# A nanobody against a 4-oxalocrotonate tautomerase family enzyme

## The starting interface

The starting design is a nanobody whose three complementarity-determining regions (CDRs) rest on a helical face of its target, an enzyme of the 4-oxalocrotonate tautomerase family. All structures and outcomes described here are computed predictions, not experimental measurements. Residues are numbered sequentially along each chain, without an antibody numbering scheme.

Target sequence: MPHIVVHVSGQSDPATNRRIVDSVAQLTQSVLGKKLPVIAITLQHIPHDLWFIGGQPLSELGKNAFHLDISVTDETNTKAEKARFIREIYASFQQILGELHECSYVHVIDARAAAYGYGGATQEYRHQKAGL

Starting nanobody: EVQLVESGGGLVQPGGSLRLSCAASGFDISGYFMSWVRQAPGKGLEWIGVILLFGSTMYNPSLKSLVTISRDNSKNTLYLQMNSLRAEDTATYYCARHLIGSFADDPGVFDIWGQGTTVTVSS

In silico complex, binder last:
Amino acid sequence: MPHIVVHVSGQSDPATNRRIVDSVAQLTQSVLGKKLPVIAITLQHIPHDLWFIGGQPLSELGKNAFHLDISVTDETNTKAEKARFIREIYASFQQILGELHECSYVHVIDARAAAYGYGGATQEYRHQKAGL
Amino acid sequence: EVQLVESGGGLVQPGGSLRLSCAASGFDISGYFMSWVRQAPGKGLEWIGVILLFGSTMYNPSLKSLVTISRDNSKNTLYLQMNSLRAEDTATYYCARHLIGSFADDPGVFDIWGQGTTVTVSS
């Protein structure tokens, strides 16, 4: 159900990548109520000298950063759940990366059920098929 | 009631192996990061390692070659396999549940602890 894209500053490190994936998946389940087996996460690493905030590269700022986009089916999460998710994801990345720039973004994207899907089926189809 | 109960401790000879168990109740172990921690007599707590949601493990570098953490979600049970045991491995061994979203090896990030099981390595 949720489709998650994460950009992380710096070099790819297998141990750090594992921490990110498992923490993001845990928060997606615990805060947003999504099922672990269908949480899809992709990671991209962007060198510090290619990531700019306020016109300055992270390499000069001495900071790390992340950007996380998550797509969820509209009307399946409340504003309170989204606010908690944004807060707890930021805190998790601060713990994992350290020296985190505050302009690290979490974007919770409400997707229309008829325009969002996985496995070749819309979320609208899955909802109707479940008798909901 | 949320509980962790360790078992499998005892006396073992140097060079031997031992497998500890940690039975969880009141919660589903598969939704949490779970760690093993030990405390030698008169010493502080020493973090051993963690198992993550999808089964990946991370270890204290000084212990990595000696230990393996695993779990069986169908039995709601965490395991610690220890090999090539030495007298310095004599300790009380605890399993601990991480607070949601916490990943550090600091004891302050654990919200539930077991009572511990004692391992004695002696000739």

CDR2 lies against target Arg18 and Asp22, and the backbones of its Leu53 and Phe54 hydrogen-bond to the aspartate. Target Gln26 bonds to the backbones of binder Gly31 in CDR1 and Gly101 in CDR3. CDR3 also reaches a second helix at target Gln95. Each mutant is built from the best design so far and compared with it.

## The hydrophobic side chains of the loops

The first mutant is Phe33Leu/Ile100Ser. Binder Phe33 rests against target Asp22 and Gln26, and binder Ile100 against target Gln26 and Ser30. The mutant scores far below the start. It has no reliable placement, perhaps because both smaller side chains withdraw packing around target Gln26.

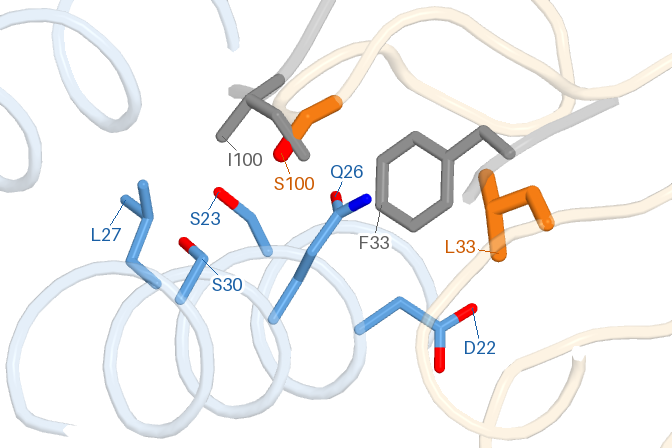
Phe33Leu/Ile100Ser near target Asp22, Gln26 and Ser30, with old side chains gray, new ones orange and target residues blue. In every panel, a dashed line is a polar contact in that particular model; the description keeps to bonds found in a majority of the models.

Leu53His/Phe103Tyr changes a leucine that touches target Gln26 and Leu36, and a phenylalanine that lies on target Arg19 and bonds through its backbone to target Gln95. Predicted binding is much weaker. The pose is uncertain; added polarity at either site may be responsible.

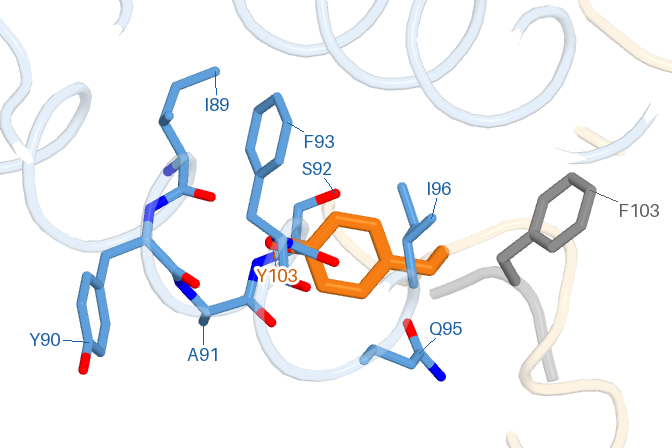
Phe103Tyr, overlaid on the earlier pose, near target Ser92, Gln95 and Ile96.

In Leu52His/Leu53Tyr, the first leucine contacts target Arg18 and Asp22, and the second covers target Gln26 and Leu36. This pair also scores far below the start. No dependable complex emerges, and two rings may be too bulky so close to the helix.

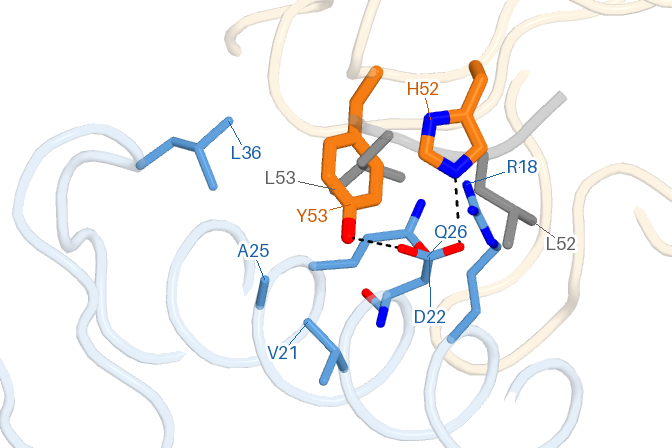
Leu52His/Leu53Tyr beside target Arg18, Asp22, Gln26 and Leu36.

Leu52Lys replaces only the leucine against target Arg18 and Asp22. The mutant is predicted to bind more weakly, so the start is retained. The lysine forms a salt bridge with target Asp22 but approaches the like charge of target Arg18, and both CDR2 backbone bonds to the aspartate disappear. These costs apparently outweigh the gains, which include a salt bridge from binder Asp105 to target Arg19.

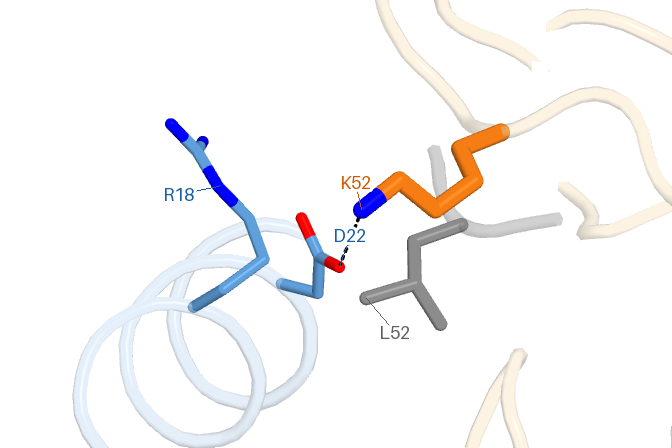
Leu52Lys with target Arg18 and Asp22.

## CDR3 and the CDR2 flank

Ser102His/Phe103Asp alters a serine that grazes target Gln95 and the phenylalanine on target Arg19. It falls far below the starting design. Its contacts cannot be assigned with confidence, but a short carboxylate is probably a poor replacement for the ring's packing surface.

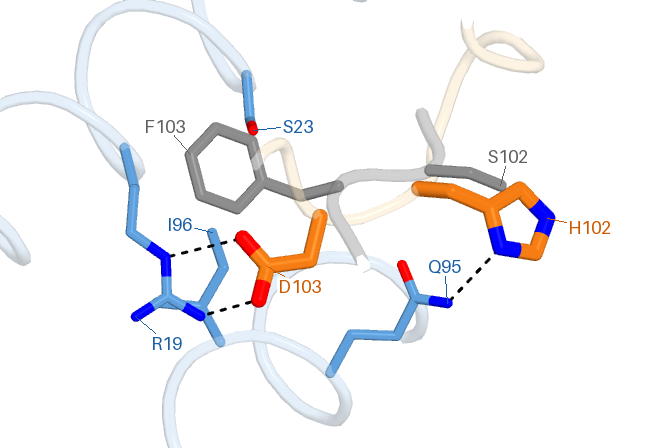
Ser102His/Phe103Asp near target Arg19, Ser23, Gln95 and Ile96.

Ser56Thr/Val109Gly changes a serine that touches and hydrogen-bonds to target Arg18, and a valine with no persistent target contact. The mutant scores above the start, and both substitutions are carried forward. The threonine keeps the packing, though not the bond in this model. Binder Ser102 now bonds to target Gln95, and binder Phe103 meets target Ser23. Glycine may let CDR3 settle differently, but neither substitution can be credited alone.

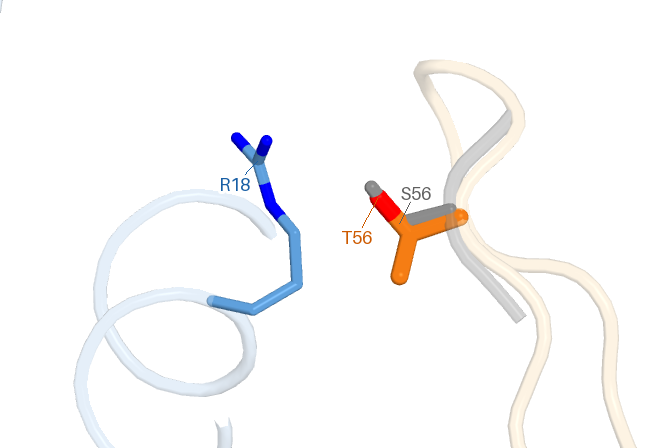
Ser56Thr beside target Arg18.

Leu52Arg/Leu53His replaces the leucines lying against target Asp22 and against target Gln26 and Leu36, respectively. Binding is predicted to be far weaker than for the best design so far. No clear pose results, consistent with this patch accommodating large polar groups poorly.

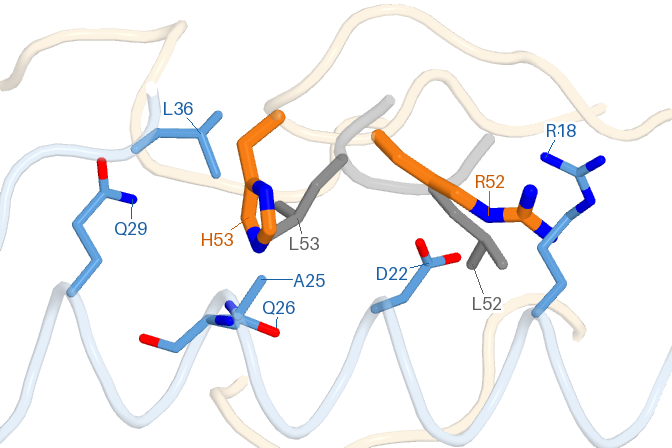
Leu52Arg/Leu53His near target Arg18, Asp22, Gln26 and Leu36.

Phe103Tyr adds a single hydroxyl to a ring that now sits among target Arg19, Ser23 and Ile96. The mutant scores far below its parent. Its placement is unreliable, which suggests that the site lacks either room or a bonding partner for the hydroxyl.

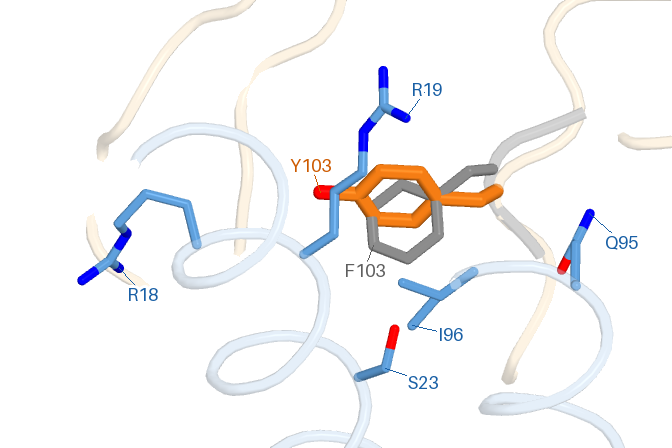
Phe103Tyr with target Arg19, Ser23, Gln95 and Ile96.

## CDR1 and its partner loops

Phe33Tyr/Thr56Pro changes the ring on target Asp22 and Gln26 and the threonine on target Arg18. It is predicted to bind much more weakly. The complex is poorly defined; a buried hydroxyl or proline's constraint on the CDR2 backbone could each explain this.

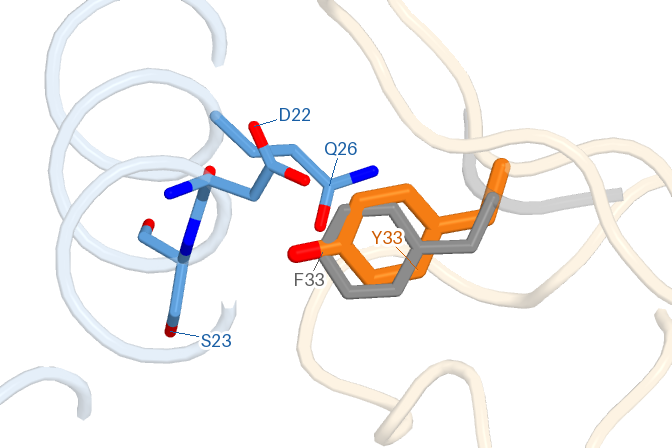
Phe33Tyr beside target Asp22, Ser23 and Gln26.

Phe33Leu/Ser102Ile replaces that same ring along with the serine bonded to target Gln95. The result lies far below the best design so far. No trustworthy pose is found. Lost aromatic packing and a lost hydroxyl are both plausible causes, since Phe33Leu is never tested alone.

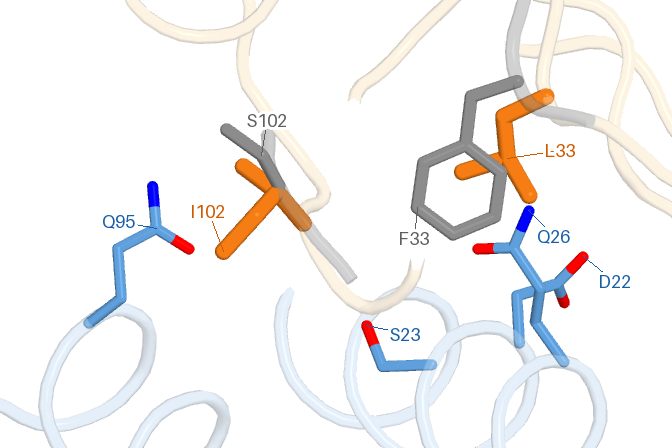
Phe33Leu/Ser102Ile near target Asp22, Gln26 and Gln95.

Gly31Met/Asp105Tyr changes the glycine whose backbone bonds to target Gln26 and an aspartate without a stable target contact. Tighter binding is predicted, and both substitutions are kept. The methionine preserves the backbone bond and reaches target Leu36, the tyrosine brushes target Arg19, and binder Phe33 gains contact with target Ser23. The added hydrophobic contact is a plausible contributor, although the two substitutions are not separated.

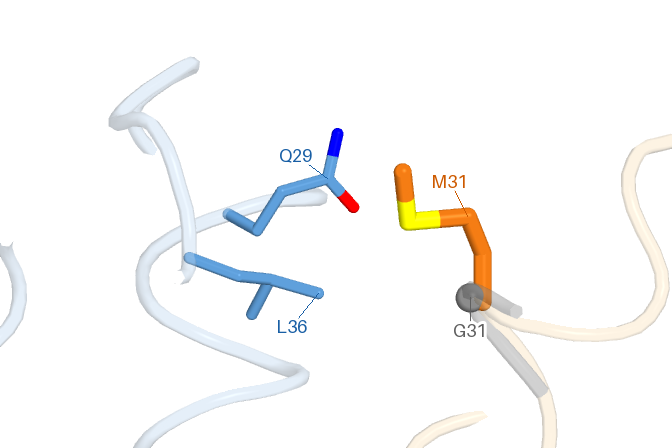
Gly31Met with target Gln29 and Leu36.

## Around target Arg19 and Asp22

Leu53Ser/Phe103Tyr alters the leucine on target Gln26 and Leu36 and the ring against target Arg19 and Ile96. It scores far below the best design so far. The binding mode is unresolved. Because Phe103Tyr is already costly alone, the serine's share is unknown.

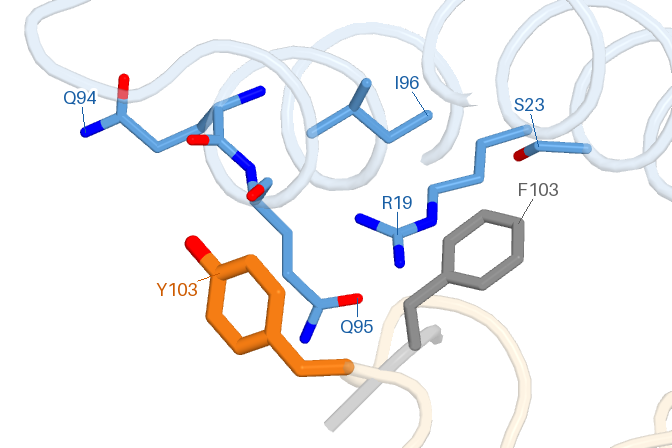
Phe103Tyr, overlaid on the earlier pose, near target Arg19, Gln95 and Ile96.

Met58Glu replaces a methionine that now touches target Ala15 and Arg19. This mutant is predicted to bind more tightly and becomes the best design so far. The glutamate gives up the alanine contact but still lies along the arginine, adding a salt bridge to it. Binder Leu52 gains contact with target Arg19, and binder Leu53 with target Asp22 and Ala25. Charge complementarity is the likely benefit.

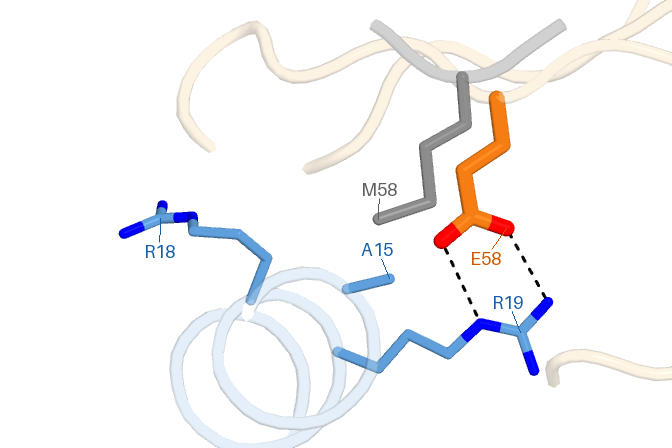
Met58Glu beside target Ala15, Arg18 and Arg19.

Met31His/Phe54Gln changes the methionine on target Leu36 and the ring against target Asp22 and Ala25. Predicted binding weakens sharply. The histidine retains the backbone bond to target Gln26 but loses the leucine contact, while the glutamine only skims the surface and lacks the backbone bond to target Asp22. Binder Phe33 and Leu52 also lose packing, suggesting that the interface loosens more widely.

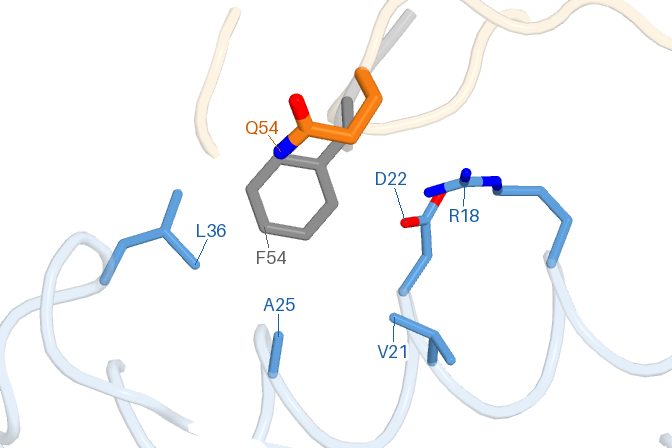
Phe54Gln near target Arg18, Asp22, Ala25 and Leu36.

Phe33Thr/Phe54Arg replaces both rings flanking target Asp22, which between them also touch target Ser23, Ala25 and Gln26. The mutant ranks far below its parent. It cannot be placed reliably, possibly because aromatic packing is removed and positive charge is added near target Arg18.

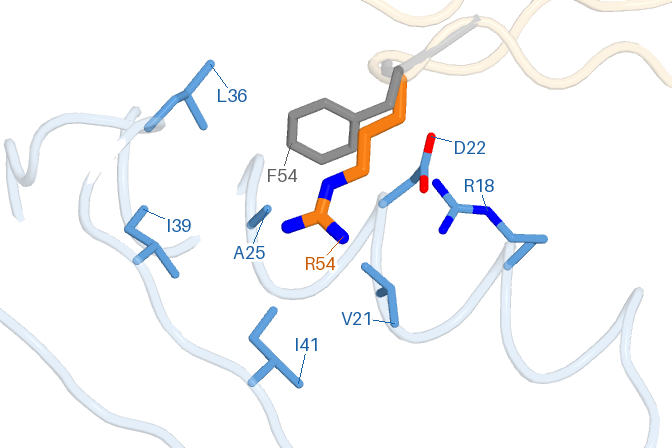
Phe54Arg, overlaid on the earlier pose, near target Arg18, Asp22 and Ala25.

Leu52Ile exchanges the leucine on target Arg19 and Asp22 for its isomer. It is predicted to bind far more weakly. With no settled pose, contacts cannot explain the loss. Branching next to the backbone may fit poorly here, which would agree with the milder penalty for unbranched lysine.

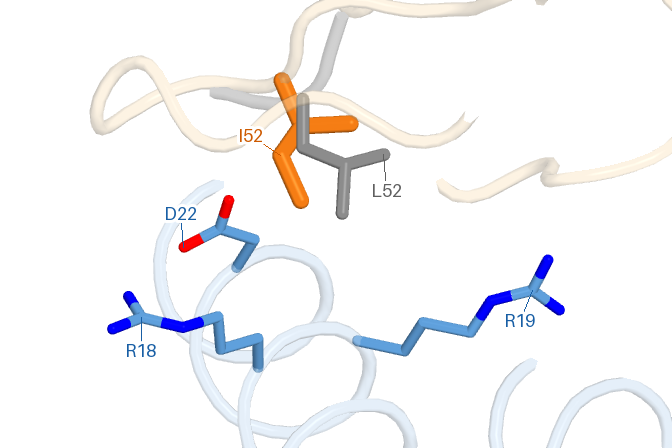
Leu52Ile with target Arg18, Arg19 and Asp22.

## The whole interface

The best design overall carries Gly31Met/Ser56Thr/Met58Glu/Asp105Tyr/Val109Gly and scores far above the start. In its confidently modelled interface, binder Thr56 hydrogen-bonds to target Arg18, and binder Tyr105 to target Arg19.

Final nanobody: EVQLVESGGGLVQPGGSLRLSCAASGFDISMYFMSWVRQAPGKGLEWIGVILLFGTTEYNPSLKSLVTISRDNSKNTLYLQMNSLRAEDTATYYCARHLIGSFAYDPGGFDIWGQGTTVTVSS

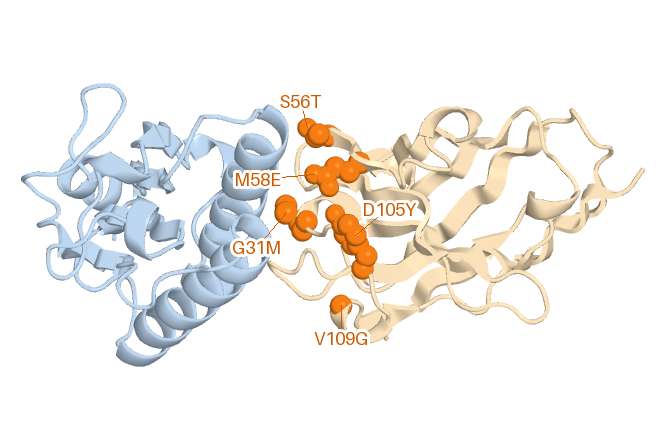
The final complex, with the target pale blue, the binder pale orange and side chains that differ from the start as orange spheres.

The predictions favor a binder that covers the helical face with closely fitting hydrophobic side chains, namely its Phe33, Leu52, Leu53, Phe54, Ile100 and Phe103, while its backbone bonds to target Asp22, Gln26 and Gln95. The evidence is most direct for leucine at binder position 52 and phenylalanine at 103; the others are changed only in pairs.

At the edges, the predictions favor an acidic residue at binder position 58, facing target Arg19. Binder Met31 with Tyr105, and Thr56 with Gly109, are favored as pairs. The changes to avoid are positive charge beside target Arg18, smaller or more polar residues in the hydrophobic center, and even apparently conservative substitutions such as Leu52Ile and Phe103Tyr.